Designing a minibinder against a phenylalanyl tRNA synthetase beta chain domain

How does a small protein cover a surface that mixes oily side chains, positive charges and a strand offering backbone hydrogen bonds? That is the problem posed by our target, a phenylalanyl tRNA synthetase beta chain core domain-containing protein from Endopterygota. Every structure and outcome here is a computational prediction, and none comes from an assay.

Here is the target: MPLPIKLFEIADVVLKDPETEVGARNERRICAVNCNRNAGFEIVHGLLDKIMSLLEVSWSRKKDSVGYYLKAANDPAYFPGRCAHVICHGTIVGKIGVLHPDVLGKFELSNPCSVLELNIQQFV

And here is our 63-residue starting binder: DDDDEDDEEARLLLRIASELGDVEYSVVRLGDRYLIIVKLIDDDGNEFIFVMVVNSPDFLLAN

Co-folded model of the target and the binder:
Amino acid sequence: MPLPIKLFEIADVVLKDPETEVGARNERRICAVNCNRNAGFEIVHGLLDKIMSLLEVSWSRKKDSVGYYLKAANDPAYFPGRCAHVICHGTIVGKIGVLHPDVLGKFELSNPCSVLELNIQQFV
Amino acid sequence: DDDDEDDEEARLLLRIASELGDVEYSVVRLGDRYLIIVKLIDDDGNEFIFVMVVNSPDFLLAN
């Protein structure tokens, strides 16, 4: 199975999380994946920061509705303690984390993978 | 006017990725919809693969 198809199947699993759906199924969420021998939460966090910089959204140290911040979350698709919601302008717009080893095994992925899911609809 | 938000979100993704580094994309058909796969290699050499489902890839042919 080609790697991009495996990554789509992972995205499909991740995007089914009911906590990230706002009343209806939203299939327009983007899903960015970094798979590497040393996959790290900070690699996808750096991507989030760069995306937010391009969208002119500042990191919110006060965790207010003016910018974005991370809030720890629990999701069985992600490794415990390595999963957070992305809060932007006071609402949940996505999720960031490291894939649980069970997910890697299910899709026969040999390297750790970190994921950033993000709904960018408010910026179009 | 049927130029829906799927096209605008996909265009935004491609614009963001292009600003961050070198981009290649491909399109895979999934039944009656399409999977857009964007590979980004950023300035630090990190590889990211973005995935988005759209109803039509025609926005890629607009130019």

The binder's third strand pairs with the target's backbone at Cys31 and Val33, while its first helix lies across the target's Ile30, Ile51, Leu55 and Ile120. Mutations are always in the binder, and three-letter names refer to the target unless I say otherwise.

1. We begin with glutamate 9 to aspartate and aspartate 44 to tryptophan. The helical glutamate rests against Arg28, Gln121 and Val124, and the loop aspartate pairs with Lys50. Carrying both, the binder is predicted to bind worse than the running best, our starting design. Position 9 gains a salt bridge to Arg28 but leaves its other partners, and tryptophan merely leans on Lys50. Either loss could be responsible.

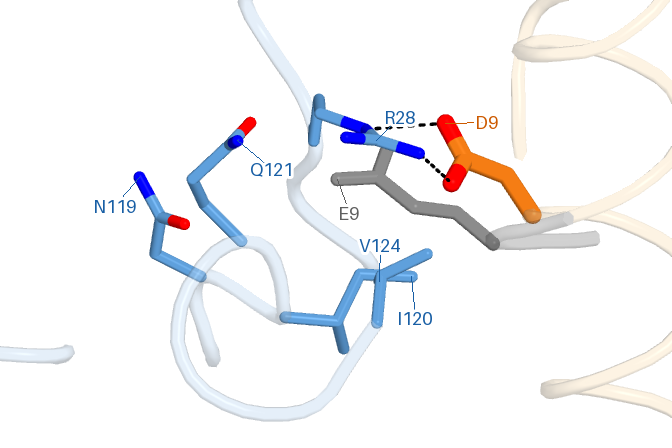
Glutamate 9 to aspartate, with the old side chain gray, the new one orange, and target residues including Arg28, Gln121 and Val124 blue. Throughout, dashed lines are the polar contacts of just the one model drawn; the description keeps to bonds found in a majority of the models.

2. Next come aspartate 6 to glutamate and glutamate 47 to glycine. The first position forms a salt bridge with Arg28; the second bonds to Asn34 through its backbone. With these mutations, the modelled association seems to deteriorate. Position 6 loses Arg28, while glycine keeps the backbone bond but may make the third strand too flexible.

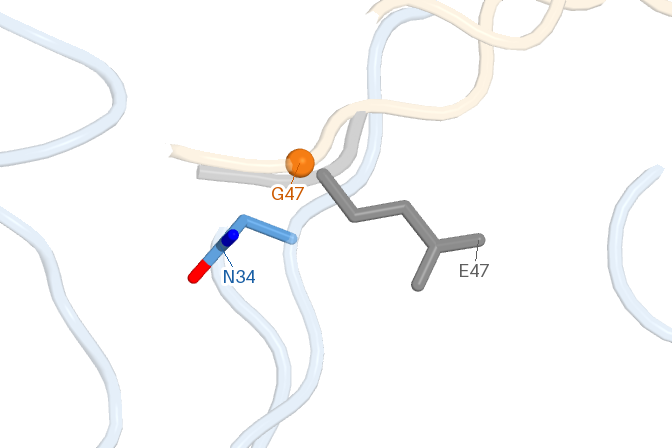
Glutamate 47 to glycine, beside the target's Asn34.

3. Now take glutamate 9 to glutamine, beside Arg28, and phenylalanine 48 to tyrosine, where the ring touches Asn34, Ile43, Val44 and Leu47. Were the binder to take these on, we would expect essentially no change in binding. Glutamine hydrogen bonds to the backbone of Arg28, Ile120 and Gln121, while tyrosine retains only Ile43 and Leu47. Perhaps gain and loss cancel. We keep the starting design.

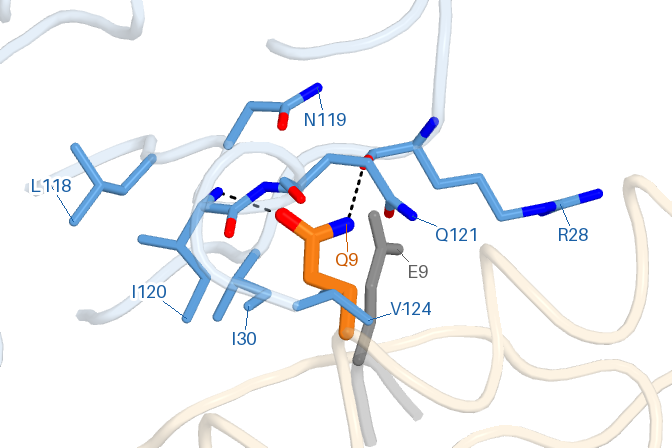
Glutamate 9 to glutamine, near Arg28, Ile120 and Gln121.

4. This candidate combines glutamate 5 to isoleucine, leucine 20 to valine, arginine 33 to isoleucine and phenylalanine 48 to tyrosine. The glutamate pairs with Arg28, the leucine covers Lys50 and Leu54, the arginine has no steady partner, and the ring sits by Ile43. Applied together, they are predicted to be detrimental. Valine misses Leu54, and salt bridges from positions 5 and 44 disappear, any of which may contribute.

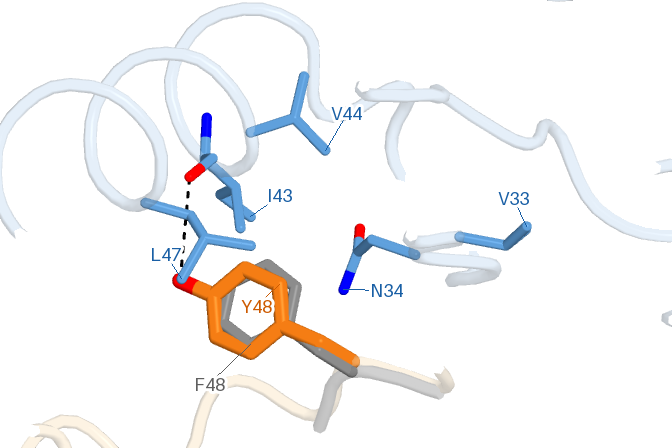
Phenylalanine 48 to tyrosine, among Asn34, Ile43, Val44 and Leu47.

5. Here we have glutamate 5 to aspartate, leucine 12 to glutamine, glutamate 19 to glutamine and leucine 35 to tyrosine. Leucine 12 nestles among Ile120, Phe123 and Val124; the others meet Arg28, Leu54 and Phe8, respectively. Carrying these, the binder is expected to bind worse than the running best. Tyrosine adds a hydrogen bond to Asp12, but position 5 disengages and glutamine 12 only grazes Val124. Uncovering that oily patch is a likely cost.

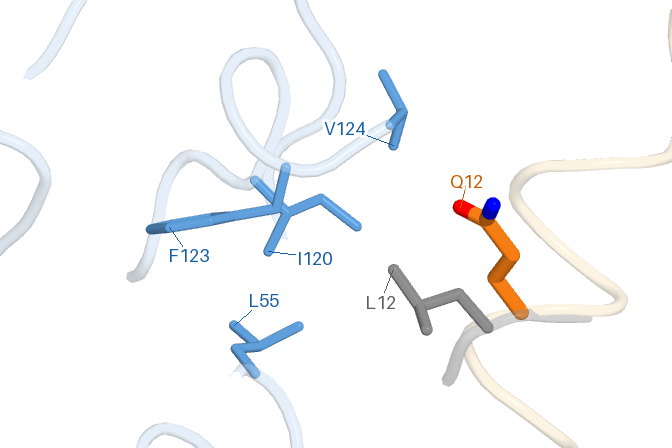
Leucine 12 to glutamine, near Ile120, Phe123 and Val124.

6. Consider glutamate 9 to asparagine, isoleucine 37 to valine, leucine 40 to lysine and glutamate 47 to leucine. In order, the originals touch Arg28, rest on Pro4, brush Leu47 and bond to Asn34. With all four, the computed association seems to deteriorate sharply. No reliable bound arrangement emerges, so I can only suggest that lysine's charge is unwelcome near Leu47.

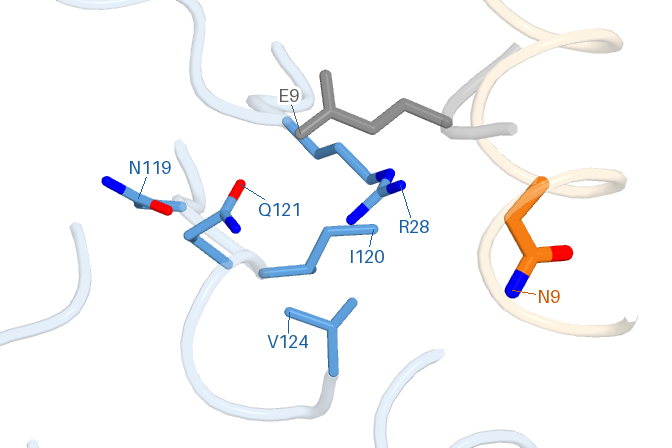
Glutamate 9 to asparagine, with Arg28, Gln121 and Val124.

7. We turn to leucine 12 to glutamate and isoleucine 16 to leucine. The first covers Ile120, Phe123 and Val124, the second Ile51 and Leu55. Were the binder to adopt both, the predicted result would be a large loss of binding. Glutamate keeps only Val124, and the new leucine shifts to Leu54. A charge facing oily residues is probably costly, though the altered shape at 16 may matter too.

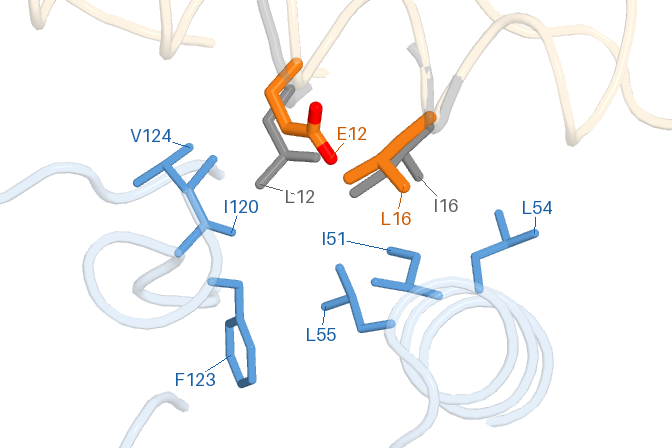
Leucine 12 to glutamate and isoleucine 16 to leucine, facing Ile51, Leu55, Ile120 and Phe123.

8. Next are aspartate 7 to glutamate, which starts without a steady contact, and glutamate 9 to isoleucine, against Arg28, Gln121 and Val124. Applied to this binder, the pair is predicted to be beneficial, and it gives us a new running best. Isoleucine lies against Arg28, Ile120 and Gln121, while position 7 stays free. I infer that isoleucine extends the helix's nonpolar face and spares the cost of stripping water from a carboxylate.

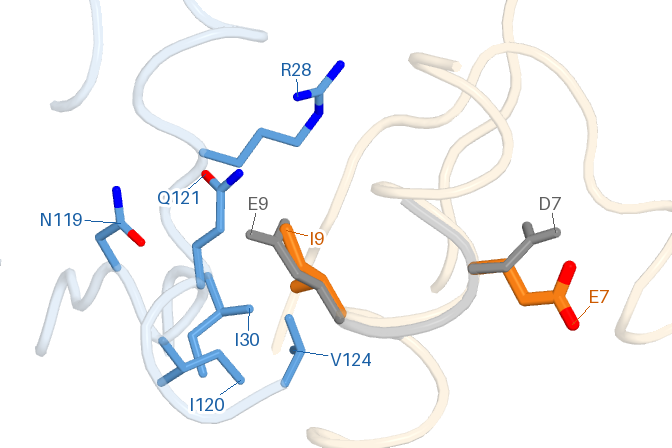
Glutamate 9 to isoleucine and aspartate 7 to glutamate, with Arg28, Ile120 and Gln121.

9. Now try glutamate 8 to alanine, on Val124, and leucine 30 to phenylalanine, in the first strand against Phe8. Carrying these, the binder is predicted to bind better than the running best, and both go forward. Each position keeps its partner. An aromatic ring may cover Phe8 more fully, and alanine favors a helix, but we cannot divide the credit.

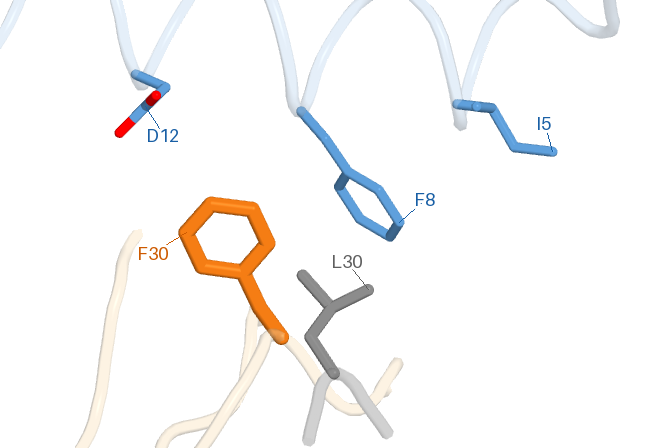
Leucine 30 to phenylalanine, near Ile5, Phe8 and Asp12.

10. This candidate has leucine 13 to alanine and valine 28 to glycine. The leucine touches Ile30; the valine has no lasting target contact. With these mutations, the modelled association seems to weaken. Alanine still reaches Ile30, so the contacts offer no clear explanation. It may fill less space, or glycine may loosen the first strand.

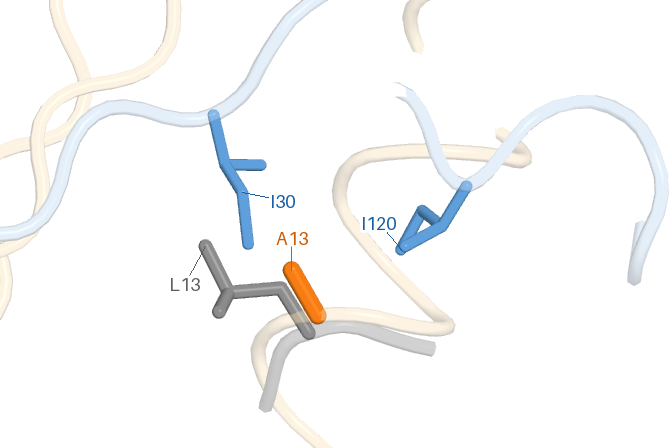
Leucine 13 to alanine, beside Ile30 and Ile120.

11. Take glutamate 5 to phenylalanine and leucine 35 to arginine. The glutamate now hydrogen bonds to Gln121, and the leucine touches Phe8. Were the binder to accept both, predicted binding would stay about the same, so neither is kept. Phenylalanine rests on Gln121. Arginine retains Phe8 and pairs with Asp12, but repulsion from nearby Lys16 may offset that gain.

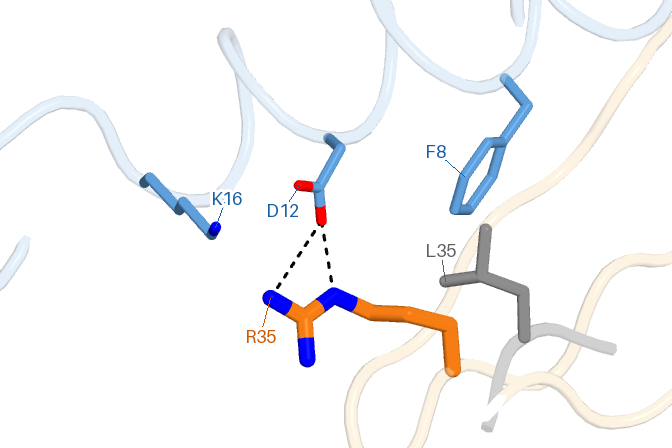
Leucine 35 to arginine, among Phe8, Asp12 and Lys16.

12. Here come isoleucine 16 to phenylalanine, on Ile51 and Leu55, and methionine 52 to valine, on Ile30. Applied to this binder, they are predicted to be strongly detrimental. The ring adds Leu54, but helix positions 6, 8 and 9 each lose a contact, and valine falls short of Ile30. Plausibly, one side chain pushes the helix aside while the other leaves a gap.

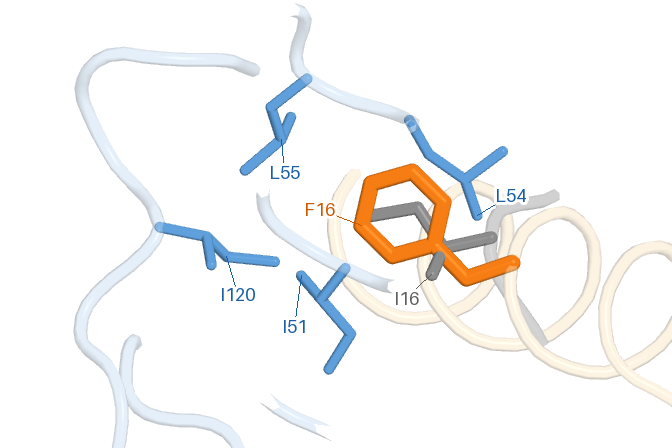
Isoleucine 16 to phenylalanine, facing Ile51, Leu54 and Leu55.

13. Now we combine alanine 8 to lysine, leucine 13 to glutamate, phenylalanine 30 to glutamine and leucine 40 to valine. The originals meet Val124, Ile30, Phe8 and, faintly, Leu47. Carrying all four, the binder is expected to bind far worse than the running best. Glutamate sits against oily Ile30 and Ile120, and glutamine abandons Phe8 for a hydrogen bond to Asp12. Both look like poor trades for nonpolar packing.

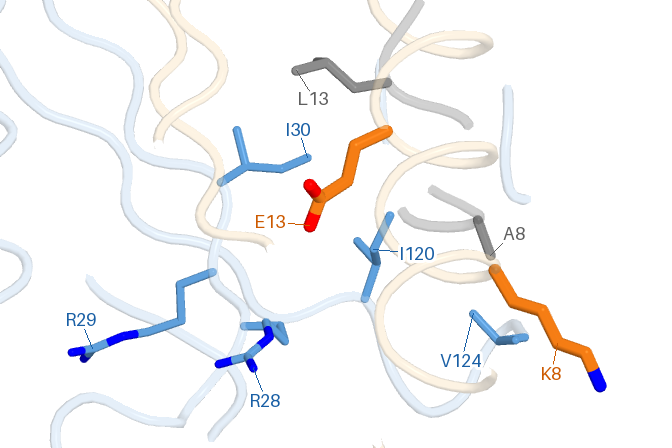
Leucine 13 to glutamate and alanine 8 to lysine, with Ile30, Ile120 and Val124.

14. Next, glutamate 19 to aspartate, on Leu54, joins glutamate 47 to aspartate, bonded to Asn34. With both, the computed association seems to hold, and the running best stays. Both contacts survive, suggesting that neither needs the longer side chain; the bond from 47, remember, uses the backbone.

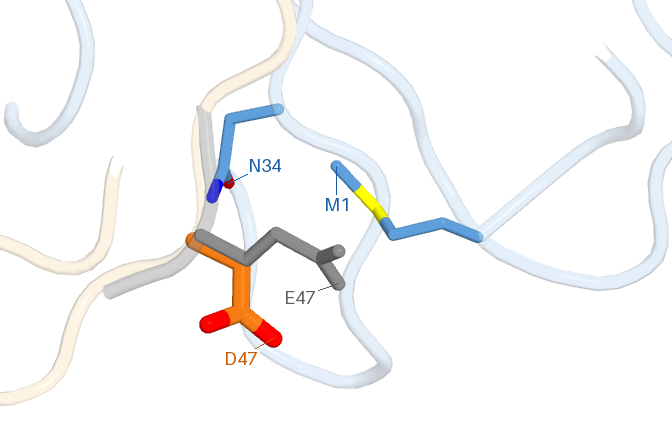
Glutamate 47 to aspartate, near Met1 and Asn34.

15. Consider leucine 13 to phenylalanine, glutamate 19 to aspartate, glutamate 47 to lysine and phenylalanine 50 to tryptophan. The first three meet Ile30, Leu54 and Asn34; the last lies on Ala32 and Leu47. Were the binder to take these on, we would expect a large loss of binding. Those contacts all persist, and tryptophan adds Ile30 and Ile51, so contacts alone don't explain it. The larger rings may crowd the interface.

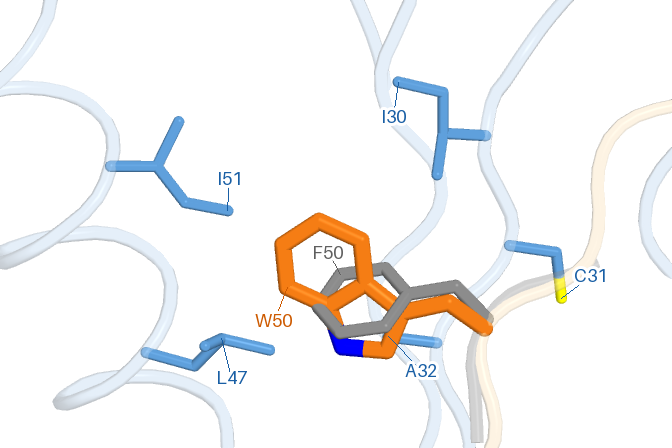
Phenylalanine 50 to tryptophan, among Ile30, Ala32, Leu47 and Ile51.

16. This candidate brings aspartate 4 to glutamate, leucine 35 to alanine, methionine 52 to leucine and valine 53 to isoleucine. Only the middle two have steady partners at present, Phe8 and Ile30. Applied together, the mutations are predicted to be neutral, and none is kept. Both contacts remain, and isoleucine reaches Phe8. These strand positions seem to tolerate some nonpolar exchanges.

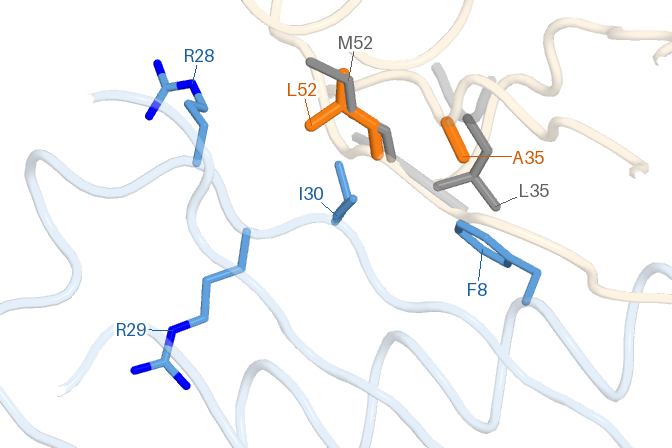
Methionine 52 to leucine and leucine 35 to alanine, with Ile30 and Phe8.

17. Now take glutamate 5 to glutamine, glutamate 47 to aspartate, phenylalanine 50 to histidine and asparagine 55 to aspartate. The glutamates bond to Gln121 and Asn34, the ring covers Ala32 and Leu47, and the asparagine skims Arg28. Carrying these, the binder is predicted to bind far worse than the running best. Its placement is too uncertain to read contacts, but I suspect polar histidine suits that oily site poorly.

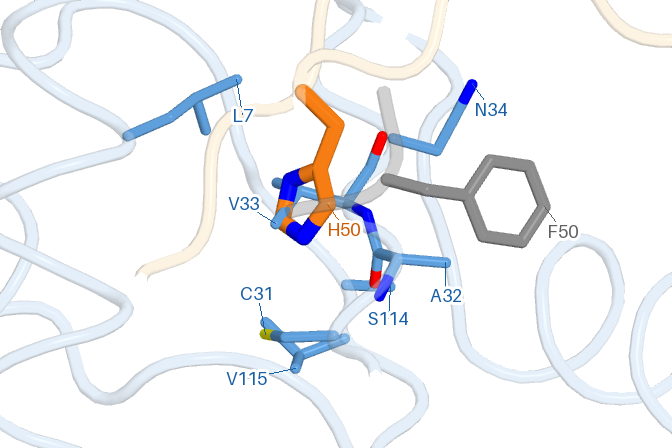
Phenylalanine 50 to histidine, laid onto the earlier design's pose near Cys31, Ala32 and Val33.

18. Here we have glutamate 5 to leucine, glutamate 19 to arginine, valine 23 to alanine and isoleucine 49 to valine. The glutamates meet Gln121 and Leu54, the valine has no steady partner, and the isoleucine touches Leu7 while pairing with Val33's backbone. With these, the modelled association seems to improve, and all four go forward. Leucine lies against Arg28 and Gln121; the other three positions' contacts are unchanged. Added nonpolar packing may help, though no mutation is isolated.

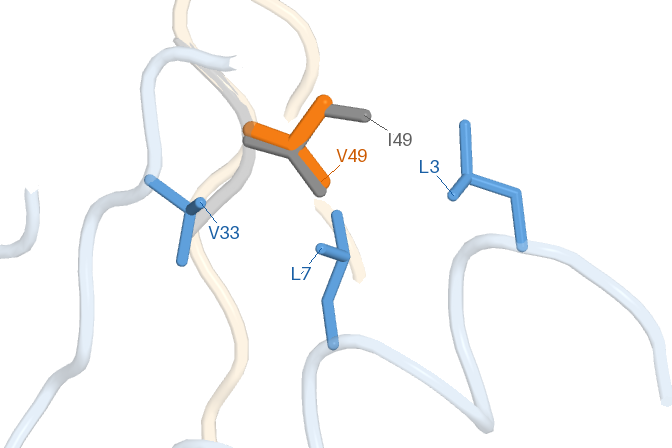
Isoleucine 49 to valine, beside Leu3, Leu7 and Val33.

19. Consider tyrosine 25 to threonine and tyrosine 34 to arginine, in the first and second strands, neither in steady contact with the target. Were the binder to adopt them, the predicted result would be a large loss of binding. No dependable complex emerges. Perhaps these rings support the binder's own fold.

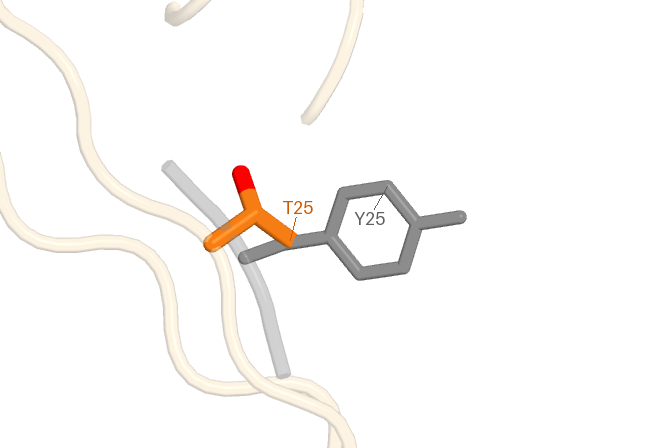
Tyrosine 25 to threonine, laid onto the earlier design's pose, with no target residue close enough to draw.

Our overall best is candidate 18, which inherits the mutations of candidates 8 and 9 and is predicted to bind far better than the start, with a confidently modelled interface.

Here is its sequence: DDDDLDEAIARLLLRIASRLGDAEYSVVRFGDRYLIIVKLIDDDGNEFVFVMVVNSPDFLLAN

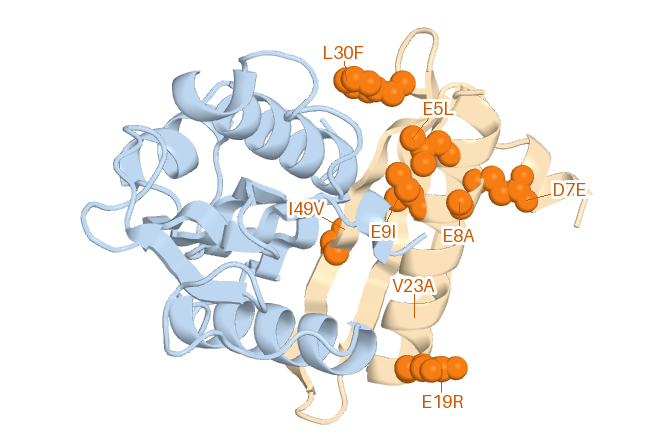
The whole final complex, with the target pale blue, the binder pale orange and side chains that differ from the start as orange spheres.

So what does this target want? The predictions favor a helix with a continuous aliphatic face: the binder's Leu5, Ile9, Leu12, Leu13, Ile16 and Leu20. They favor a strand whose backbone bonds to the target at positions 47, 49 and 51, with the binder's Phe48 and Phe50 over the target's Leu47, and methionine or leucine at 52 reaching Ile30. The binder's Phe30 covers the target's Phe8, while its aspartates pair with Arg28 and Lys50.

Because the mutations come in groups, the cautions are inferences. The predictions argue against polar side chains at binder positions 12 and 13, against reshaping isoleucine 16 or phenylalanine 50, against glycine in the strands, and against replacing tyrosines 25 and 34 together. They favor nonpolar side chains of fitting size over extra hydrogen bonds bought at the expense of packing.